Student: A lone histidine sits between two cysteines in the metal-binding loop of our target, the copper chaperone CopZ. The binder is an antibody Fv, numbered sequentially along each chain.

The target is: MTKQKIKIDGMSCGHCVGKIEKAVNELEGVEKIKVKLKEAEAKIKFDETKIPLDKVMEVITELGYEASSI

The starting Fv is: VH: EVQLVESGGGLVKPGGSLRLSCAASGFDFSENIMHWVRQTPEKRLEWVATILGGIGNTYFPDSVKGRFTISRDNAKNSLYLQMNSLRAEDTAVYYCARNGYDEEKGTDLDMDVWGQGTTVTVSS VL: DIVMTQTPLSLSVTPGQPASISCKSSQRLKYPNIEPDVNWYLQKPGQSPQLLIYYISNRVSGVPDRFSGSGSGTDFTLKISRVEAEDVGVYYCMQLLGSQYTFGGGTKVEIK

Backbone model:
Amino acid sequence: MTKQKIKIDGMSCGHCVGKIEKAVNELEGVEKIKVKLKEAEAKIKFDETKIPLDKVMEVITELGYEASSI
Amino acid sequence: EVQLVESGGGLVKPGGSLRLSCAASGFDFSENIMHWVRQTPEKRLEWVATILGGIGNTYFPDSVKGRFTISRDNAKNSLYLQMNSLRAEDTAVYYCARNGYDEEKGTDLDMDVWGQGTTVTVSS
Amino acid sequence: DIVMTQTPLSLSVTPGQPASISCKSSQRLKYPNIEPDVNWYLQKPGQSPQLLIYYISNRVSGVPDRFSGSGSGTDFTLKISRVEAEDVGVYYCMQLLGSQYTFGGGTKVEIK
């Protein structure tokens, strides 16, 4: 299991957090994600042998936000 | 009672600047997401700016990005919009609005309370 | 950019008759199990907009049950089962996608 922190920009609402968490938590290999609205960050715990971080960030980008590695 | 009151509107020439204020009362202003939304003479509604709670991130549409700045003073329960390089198409009634929260559904009520608006006219 | 297309531009309704307003988004979310953030607002004559419906179908407390919202994908509808004189004004849909809030062009509802 890998723990990683990422930056998420473009979250202009409180329920943006829930959208990201729902979409990412449904990915195979992700154990959990915790999004912090005010910090524009998220912490992800995932199995890197099942899913690369780039795929998680791609999902967030496809929801309309900007994701990047820290 | 939740209340938002805008001020600072007026007549300004193209290229000019204007600062709008919004006084908030009746809720925990420092934690709420706040917005500016404008209504054009044609009655279209256009989102202008958002600021997150605390000393939060800000967001803008491309039409005003780089010209407008949103800020807040949580100690004074006040929201501000600084408008620079004004154009004729910025003529509108400017509203401030807040996000409420529905605890049962765990979701925001986007722009659930609006002020009465302040009029900005950009004309030669 | 997302565009929200509202139809019709105006409605003239006999009191007590139903009304239906359509709002179509130019973009569909790629993830179908994530509901679009679509709200409905009413601006009565001389007033600021007021939130009626949030998240497609949820009525704000105090909004009469003759108002209902529905929709999915790119197509959203506000229905008024029996229009009353107090319902006159301009109705706007709004969608949040990413950081962007986008309003529809408005539908004016009048009593005939």
């Amino acid at each position: 299991m890998t723990k990683q922190k990422i930056k998420i920009d473009g979250m202009s609402c409180g329920h943006c957090v829930g959208k990201i968490e729902k979409a990412v938590n449904e990915l195979e290999g992700v154990e959990k994600i915790k999004v912090k609205l005010k910090e524009a960050e998220a912490k992800i715990k995932f199995d890197e042998t099942k899913i690369p971080l780039d795929k998680v960030m791609e999902v967030i980008t496809e929801l309309g936000y900007e994701a990047s590695s820290i | 009672e939740v209340q938002l009151v805008e001020s600072g509107g007026g007549l300004v020439k193209p290229g000019g600047s204007l600062r709008l204020s919004c006084a908030a009362s009746g809720f925990d202003f420092s934690e709420n997401i706040m917005h500016w939304v404008r209504q054009t003479p044609e009655k279209r509604l256009e989102w202008v700016a958002t600021i997150l709670g605390g000393i939060g991130n800000t967001y803008f549409p491309d039409s005003v990005k780089g010209r407008f700045t949103i800020s807040r003073d949580n100690a004074k329960n006040s929201l501000y919009l600084q408008m620079n390089s004004l154009r004729a198409e910025d003529t509108a009634v400017y509203y401030c609005a807040r996000n409420g929260y529905d605890e049962e559904k765990g979701t925001d009520l986007d722009m659930d309370v609006w002020g009465q608006g302040t009029t900005v006219t950009v004309s030669s | 950019d997302i565009v929200m297309t509202q139809t019709p531009l105006s409605l003239s309704v006999t009191p007590g008759q139903p009304a239906s307003i359509s709002c179509k988004s130019s973009q569909r979310l790629k993830y179908p199990n994530i509901e679009p953030d679509v709200n409905w607002y009413l601006q009565k004559p001389g007033q600021s907009p007021q939130l009626l419906i949030y998240y497609i179908s949820n009525r704000v407390s105090g909004v009469p049950d003759r108002f209902s919202g529905s929709g999915s994908g790119t197509d959203f509808t506000l229905k008024i089962s029996r229009v009353e004189a107090e319902d006159v004004g301009v109705y706007y849909c709004m969608q949040l996608l990413g950081s962007q809030y986008t309003f529809g062009g408005g539908t004016k509802v009048e009593i005939k």

How do they meet?

Tutor: That histidine, H15, and its neighbours S12 and C13 meet loops from both antibody chains, while the light chain also covers the target's helices around K19 and L63. All structures and outcomes here come from computation, not measurement. Each mutant is compared with the parent sequence, meaning the best design so far.

Student: Light G98 grazes target G10, S12, C16 and L63 through Y65. Suppose I claim light G98→I makes a better binder. Do you agree?

Tutor: I disagree; it is predicted to bind worse. No reliable pose emerges, so I can only infer that isoleucine crowds a tight spot.

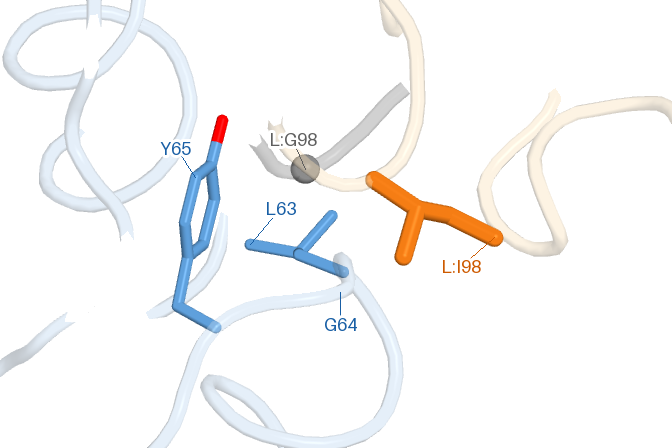
Light G98→I near target L63, G64 and Y65, with the old side chain gray, the new one orange and target residues blue. Each close-up shows one of several predicted models, with close polar atoms joined by dashes; the text goes by what most predictions agree on, which may be fewer bonds.

Student: Heavy I33 rests against target C13. Does I33→T weaken or strengthen the association?

Tutor: It weakens it, by prediction. The mutant's placement is uncertain, but smaller, polar threonine may cover the cysteine less well.

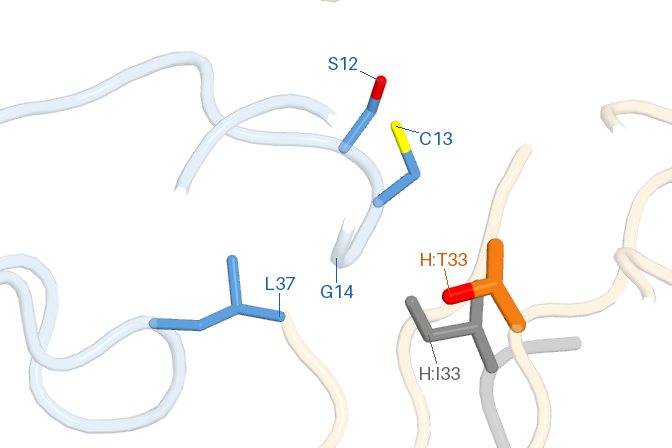
Heavy I33→T near target S12, C13, G14 and L37.

Student: Light Y31 touches target V59 and L63 and hydrogen-bonds to E62. Does Y31→V leave the target bound more firmly?

Tutor: Yes, far more firmly in the model, and this becomes the parent sequence. Valine gives up the hydrogen bond but packs against all three residues, while heavy D108 gains a bond to the target's H15 backbone. A compact side chain probably fits this helix better.

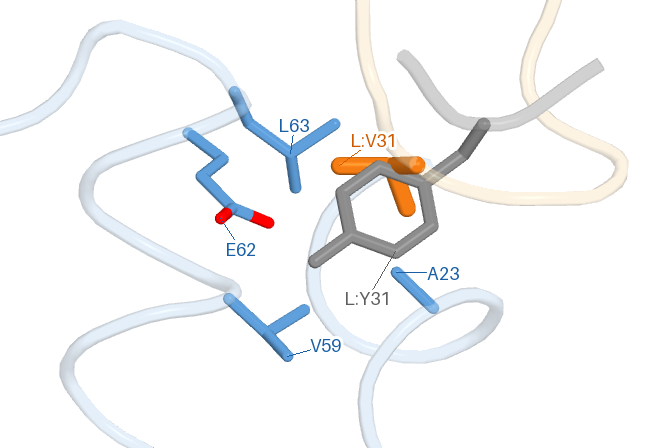
Light Y31→V near target A23, V59, E62 and L63.

Student: Heavy I33 still contacts target C13. True or false: I33→T on this new background binds less tightly.

Tutor: True, it is predicted to bind far less tightly. Threonine only brushes target S12, and heavy D108 and D110 lose hydrogen bonds to target H15. Nonpolar contact with the cysteine may help seat the whole loop.

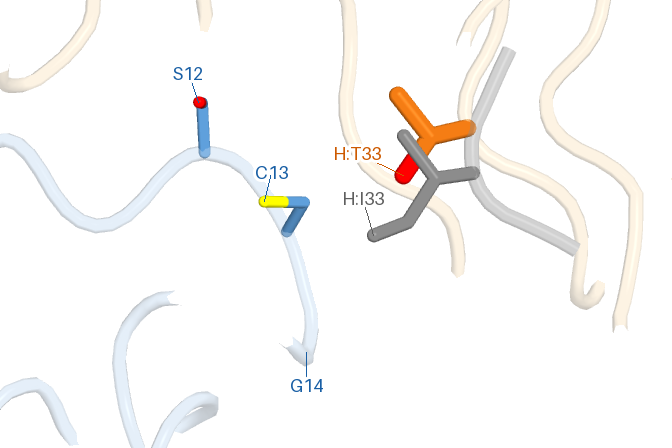
Heavy I33→T beside target S12, C13 and G14.

Student: Light V31 lies against target V59, E62 and L63. Would V31→I count as affinity-maturing?

Tutor: No, it sharply erodes predicted affinity. Isoleucine touches the same residues, so those contacts don't explain it. Heavy D108 loses its bond to the target's H15 backbone, perhaps because the extra carbon shifts the fit.

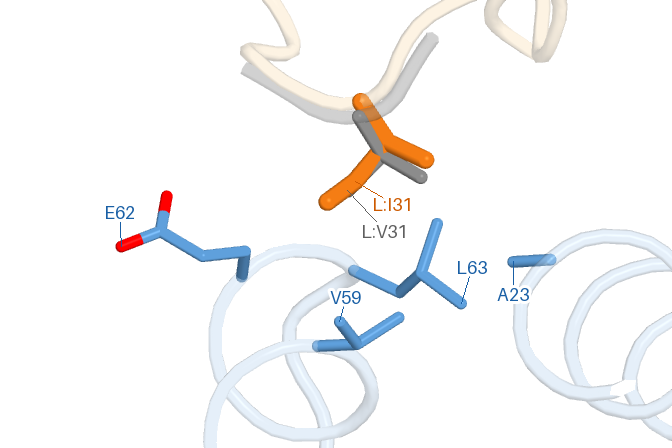
Light V31→I near target A23, V59, E62 and L63.

Student: Does heavy I33→M, replacing the isoleucine on target C13, lose or gain affinity?

Tutor: It loses a great deal of computed affinity, with no trustworthy pose to inspect. Methionine is also nonpolar, so isoleucine's branched shape probably matters too.

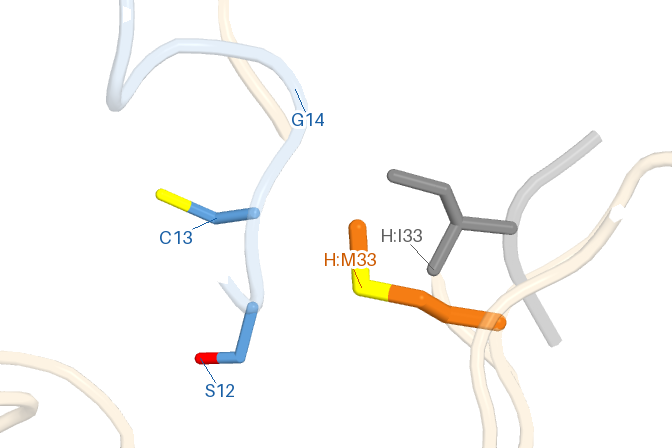
Heavy I33→M beside target S12, C13 and G14.

Student: Heavy G53 hardly reaches target K38, and heavy T107 hardly reaches target H15. I claim G53→P with T107→D beats the parent sequence. Agreed?

Tutor: Agreed, it is predicted to bind better, and both mutations are carried forward. Proline packs against K38, while aspartate contacts H15 and hydrogen-bonds to it. Proline may stiffen its loop, and a carboxylate suits a histidine's ring NH, but neither mutation can take the credit alone.

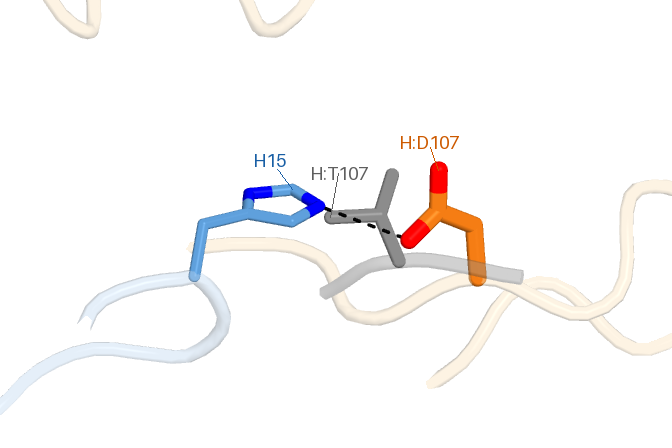
Heavy T107→D beside target H15.

Student: Heavy P53 now touches target K38, while heavy D110 touches target C13 and bonds to the G14 backbone. Does P53→Y with D110→L weaken or strengthen the association?

Tutor: It weakens the modelled association. Tyrosine still meets K38 and leucine still meets C13, but leucine's side chain cannot hydrogen-bond. Light Y54 and Y55 also lose contact with target H15 and K19, respectively. Either mutation could be responsible.

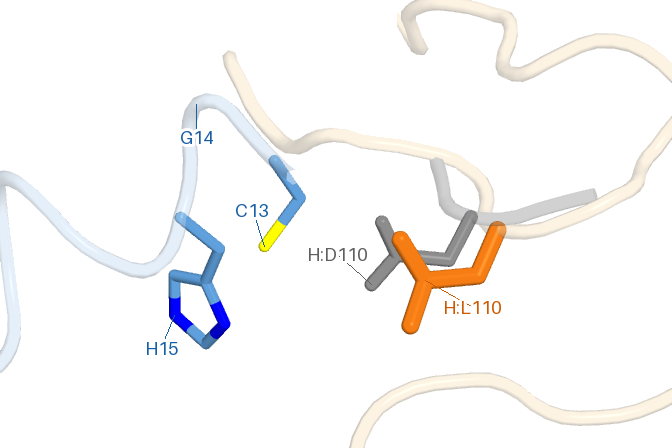
Heavy D110→L near target C13, G14 and H15.

Student: Heavy Y59 lies over target D9, G10 and S12, hydrogen-bonding to D9 and the G10 backbone. Is the target held more firmly after Y59→L?

Tutor: No, far less firmly, the prediction says. Leucine keeps contact with G10 and S12 but loses D9 and both bonds. This edge of the site seems to need tyrosine's reach and hydroxyl.

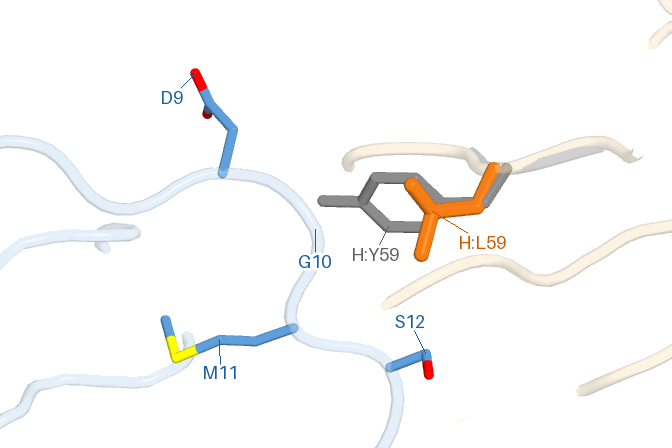
Heavy Y59→L near target D9, G10, M11 and S12.

Student: Heavy D107 bonds to target H15, and light N33 skims target K22 and E26. True or false: heavy D107→T with light N33→G binds less tightly.

Tutor: True, predicted binding is far weaker. Threonine scarcely reaches H15, while the glycine backbone bonds to K22. Losing the aspartate plausibly hurts, but glycine may also loosen its loop, and the effects can't be separated.

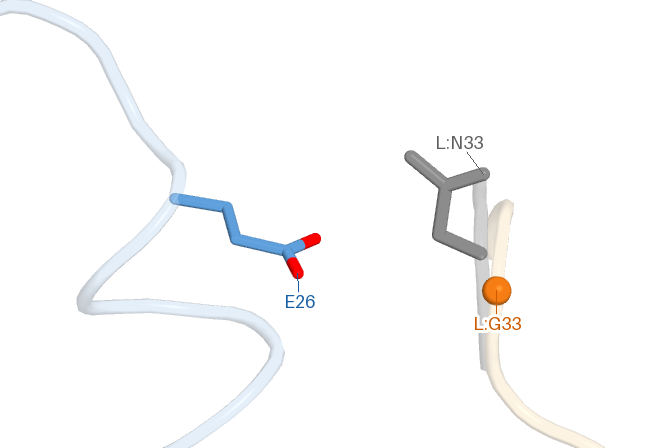
Light N33→G beside target E26.

Student: Light G98 still sits lightly against the target's metal-binding loop and L63 through Y65. Would G98→N mature affinity?

Tutor: No, computed affinity falls steeply. Asparagine only grazes target G64, and heavy D107 loses its hold on target H15. As with isoleucine, I suspect there is too little room for a side chain.

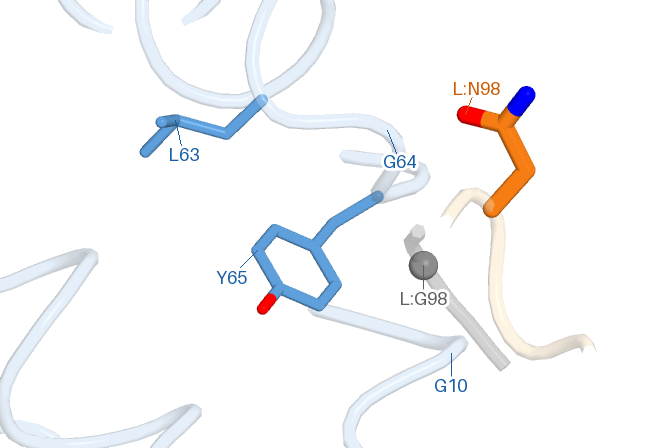
Light G98→N near target G10, L63, G64 and Y65.

Student: Light Y55 leans on target H15 and K19. Does Y55→W lose or gain affinity?

Tutor: It loses predicted affinity. Tryptophan keeps H15 but not K19, and heavy D107 comes off H15, although light D37 gains a salt bridge to K19. The larger ring may disturb the arrangement around the histidine.

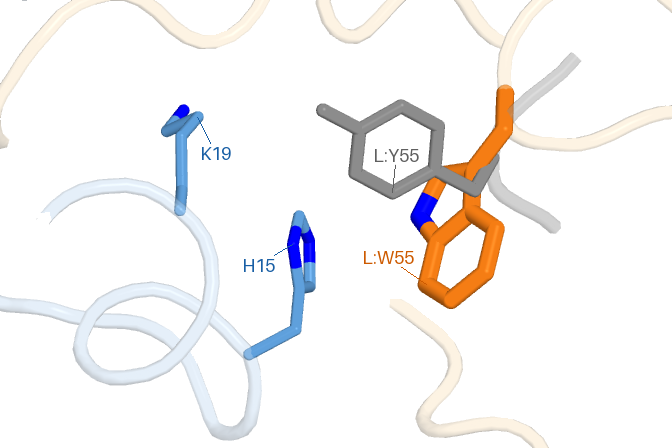
Light Y55→W beside target H15 and K19.

Student: Heavy N99 brushes target S12, C13 and G14. Combine N99→L with light Y55→W, replacing that tyrosine on target H15 and K19. I claim a better binder; do you agree?

Tutor: I disagree; it is expected to bind far worse. Leucine packs against C13, but tryptophan again misses K19, and heavy D107 again loses H15. Heavy D110 also loses C13, so leucine may add to the damage by displacing it.

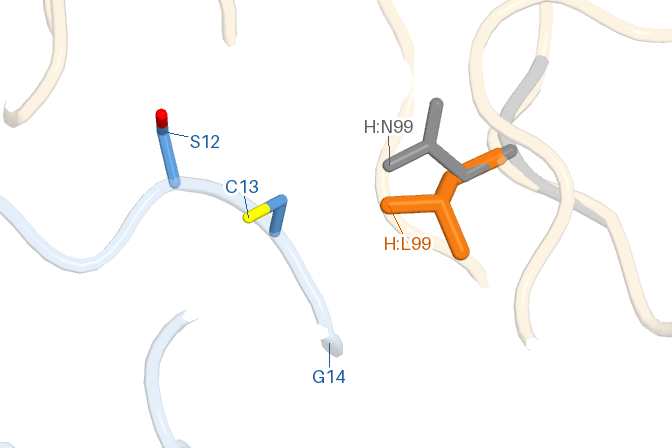
Heavy N99→L near target S12, C13 and G14.

Student: Heavy L52 contacts target S12. Does L52→V weaken or strengthen the association?

Tutor: It strengthens it in the model, and joins the parent sequence. Valine touches both S12 and target L37, while heavy I55 gains a backbone-to-backbone hydrogen bond with target K38 and contact with E39. The shorter side chain probably lets this loop settle closer.

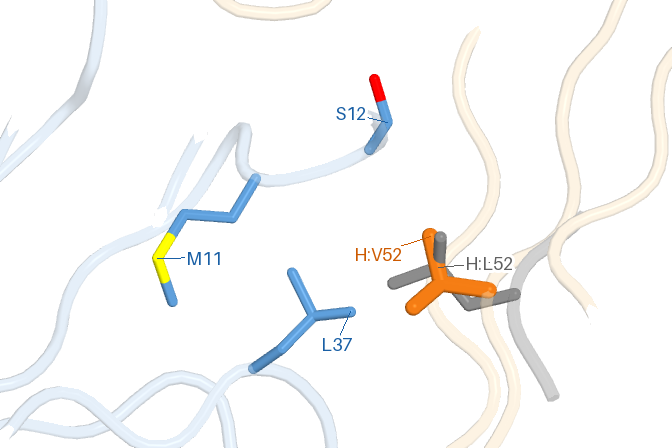
Heavy L52→V near target M11, S12 and L37.

Student: Heavy T50 makes only glancing contact with target S12. Does T50→D leave the target bound more firmly?

Tutor: No, about as firmly by prediction, so the parent sequence stays. Aspartate hydrogen-bonds to S12, but the cost of stripping water from its charge may cancel the benefit.

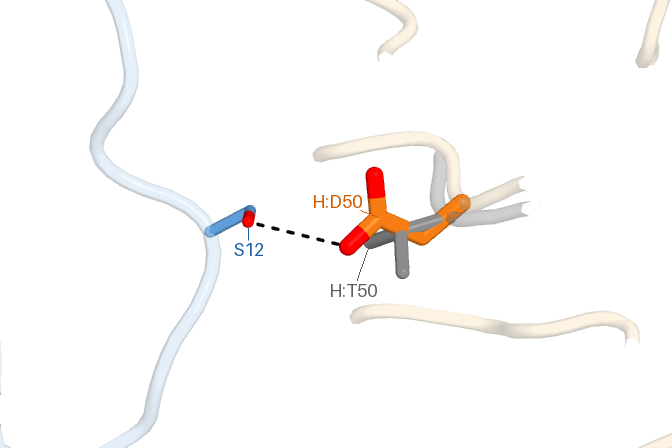
Heavy T50→D beside target S12.

Student: Heavy D110 holds target C13 and the G14 backbone, and light G98 skims target G10, S12 and L63 through Y65. True or false: heavy D110→W with light G98→I binds less tightly.

Tutor: True, far less tightly in the prediction. Tryptophan lies against target H15 instead, isoleucine meets G64, and heavy D107 loses H15. Both mutations add bulk, and either may push the target's loop out of place.

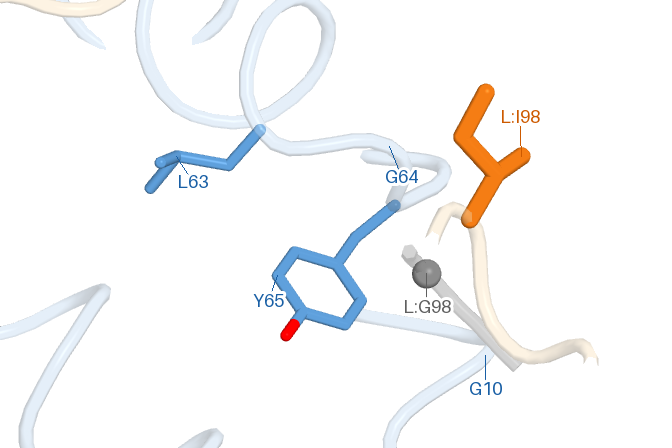
Light G98→I near target G10, L63, G64 and Y65.

Student: Heavy Y59 bonds to target D9 and G10, and light G98 has those same faint contacts. Would heavy Y59→F with light G98→V be affinity-maturing?

Tutor: No, it greatly erodes predicted affinity. Phenylalanine covers target G10, M11 and S12 without either hydrogen bond, and valine just grazes target G64. Both the missing hydroxyl and crowding at the glycine position could contribute.

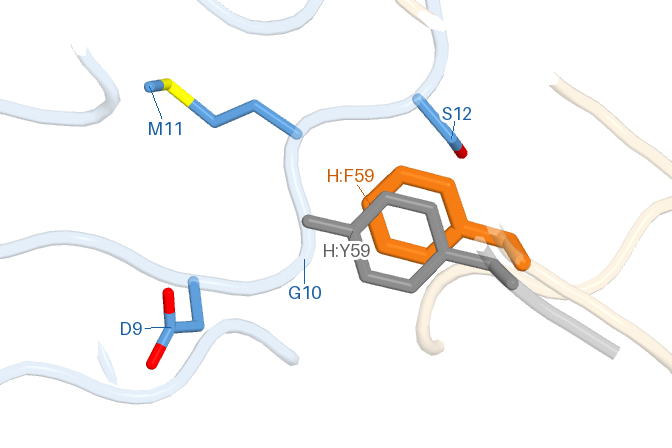
Heavy Y59→F near target D9, G10, M11 and S12.

Student: Which design comes out best overall?

Tutor: The one carrying light Y31→V and heavy L52→V, G53→P and T107→D. It is predicted to bind far better than the start, and its interface is modelled with confidence.

Its sequence is: VH: EVQLVESGGGLVKPGGSLRLSCAASGFDFSENIMHWVRQTPEKRLEWVATIVPGIGNTYFPDSVKGRFTISRDNAKNSLYLQMNSLRAEDTAVYYCARNGYDEEKGDDLDMDVWGQGTTVTVSS VL: DIVMTQTPLSLSVTPGQPASISCKSSQRLKVPNIEPDVNWYLQKPGQSPQLLIYYISNRVSGVPDRFSGSGSGTDFTLKISRVEAEDVGVYYCMQLLGSQYTFGGGTKVEIK

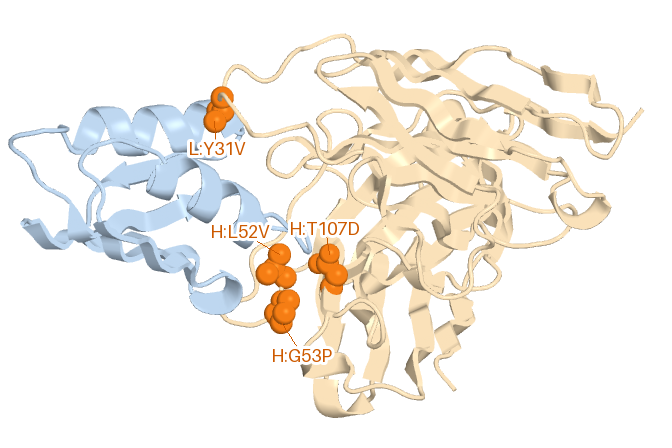
The whole final complex, with the target pale blue, the binder pale orange and side chains that differ from the start as orange spheres.

Student: So what does this target want from a binder?

Tutor: The predictions favor a close fit around its metal-binding loop. Target H15 takes a hydrogen bond from heavy D107 and aromatic packing from light Y54 and Y55. Target C13 is covered by branched, nonpolar heavy I33 and light L96, together with heavy D110, which also bonds to the target's G14 backbone. Heavy Y59 supplies a ring and hydrogen bonds at target D9 and G10.

On the flanks, the predictions favor compact valines: light V31 against target E62 and L63, and heavy V52 against target S12 and L37. Heavy P53 and D107 are supported as a pair.

They argue against replacing light G98, putting threonine or methionine at heavy 33 or leucine at heavy 59, and enlarging light V31 or Y55. Nonpolar replacements for heavy D110 also fare poorly, though they appear only alongside other mutations. And an extra hydrogen bond, like that of heavy D50, need not improve predicted binding.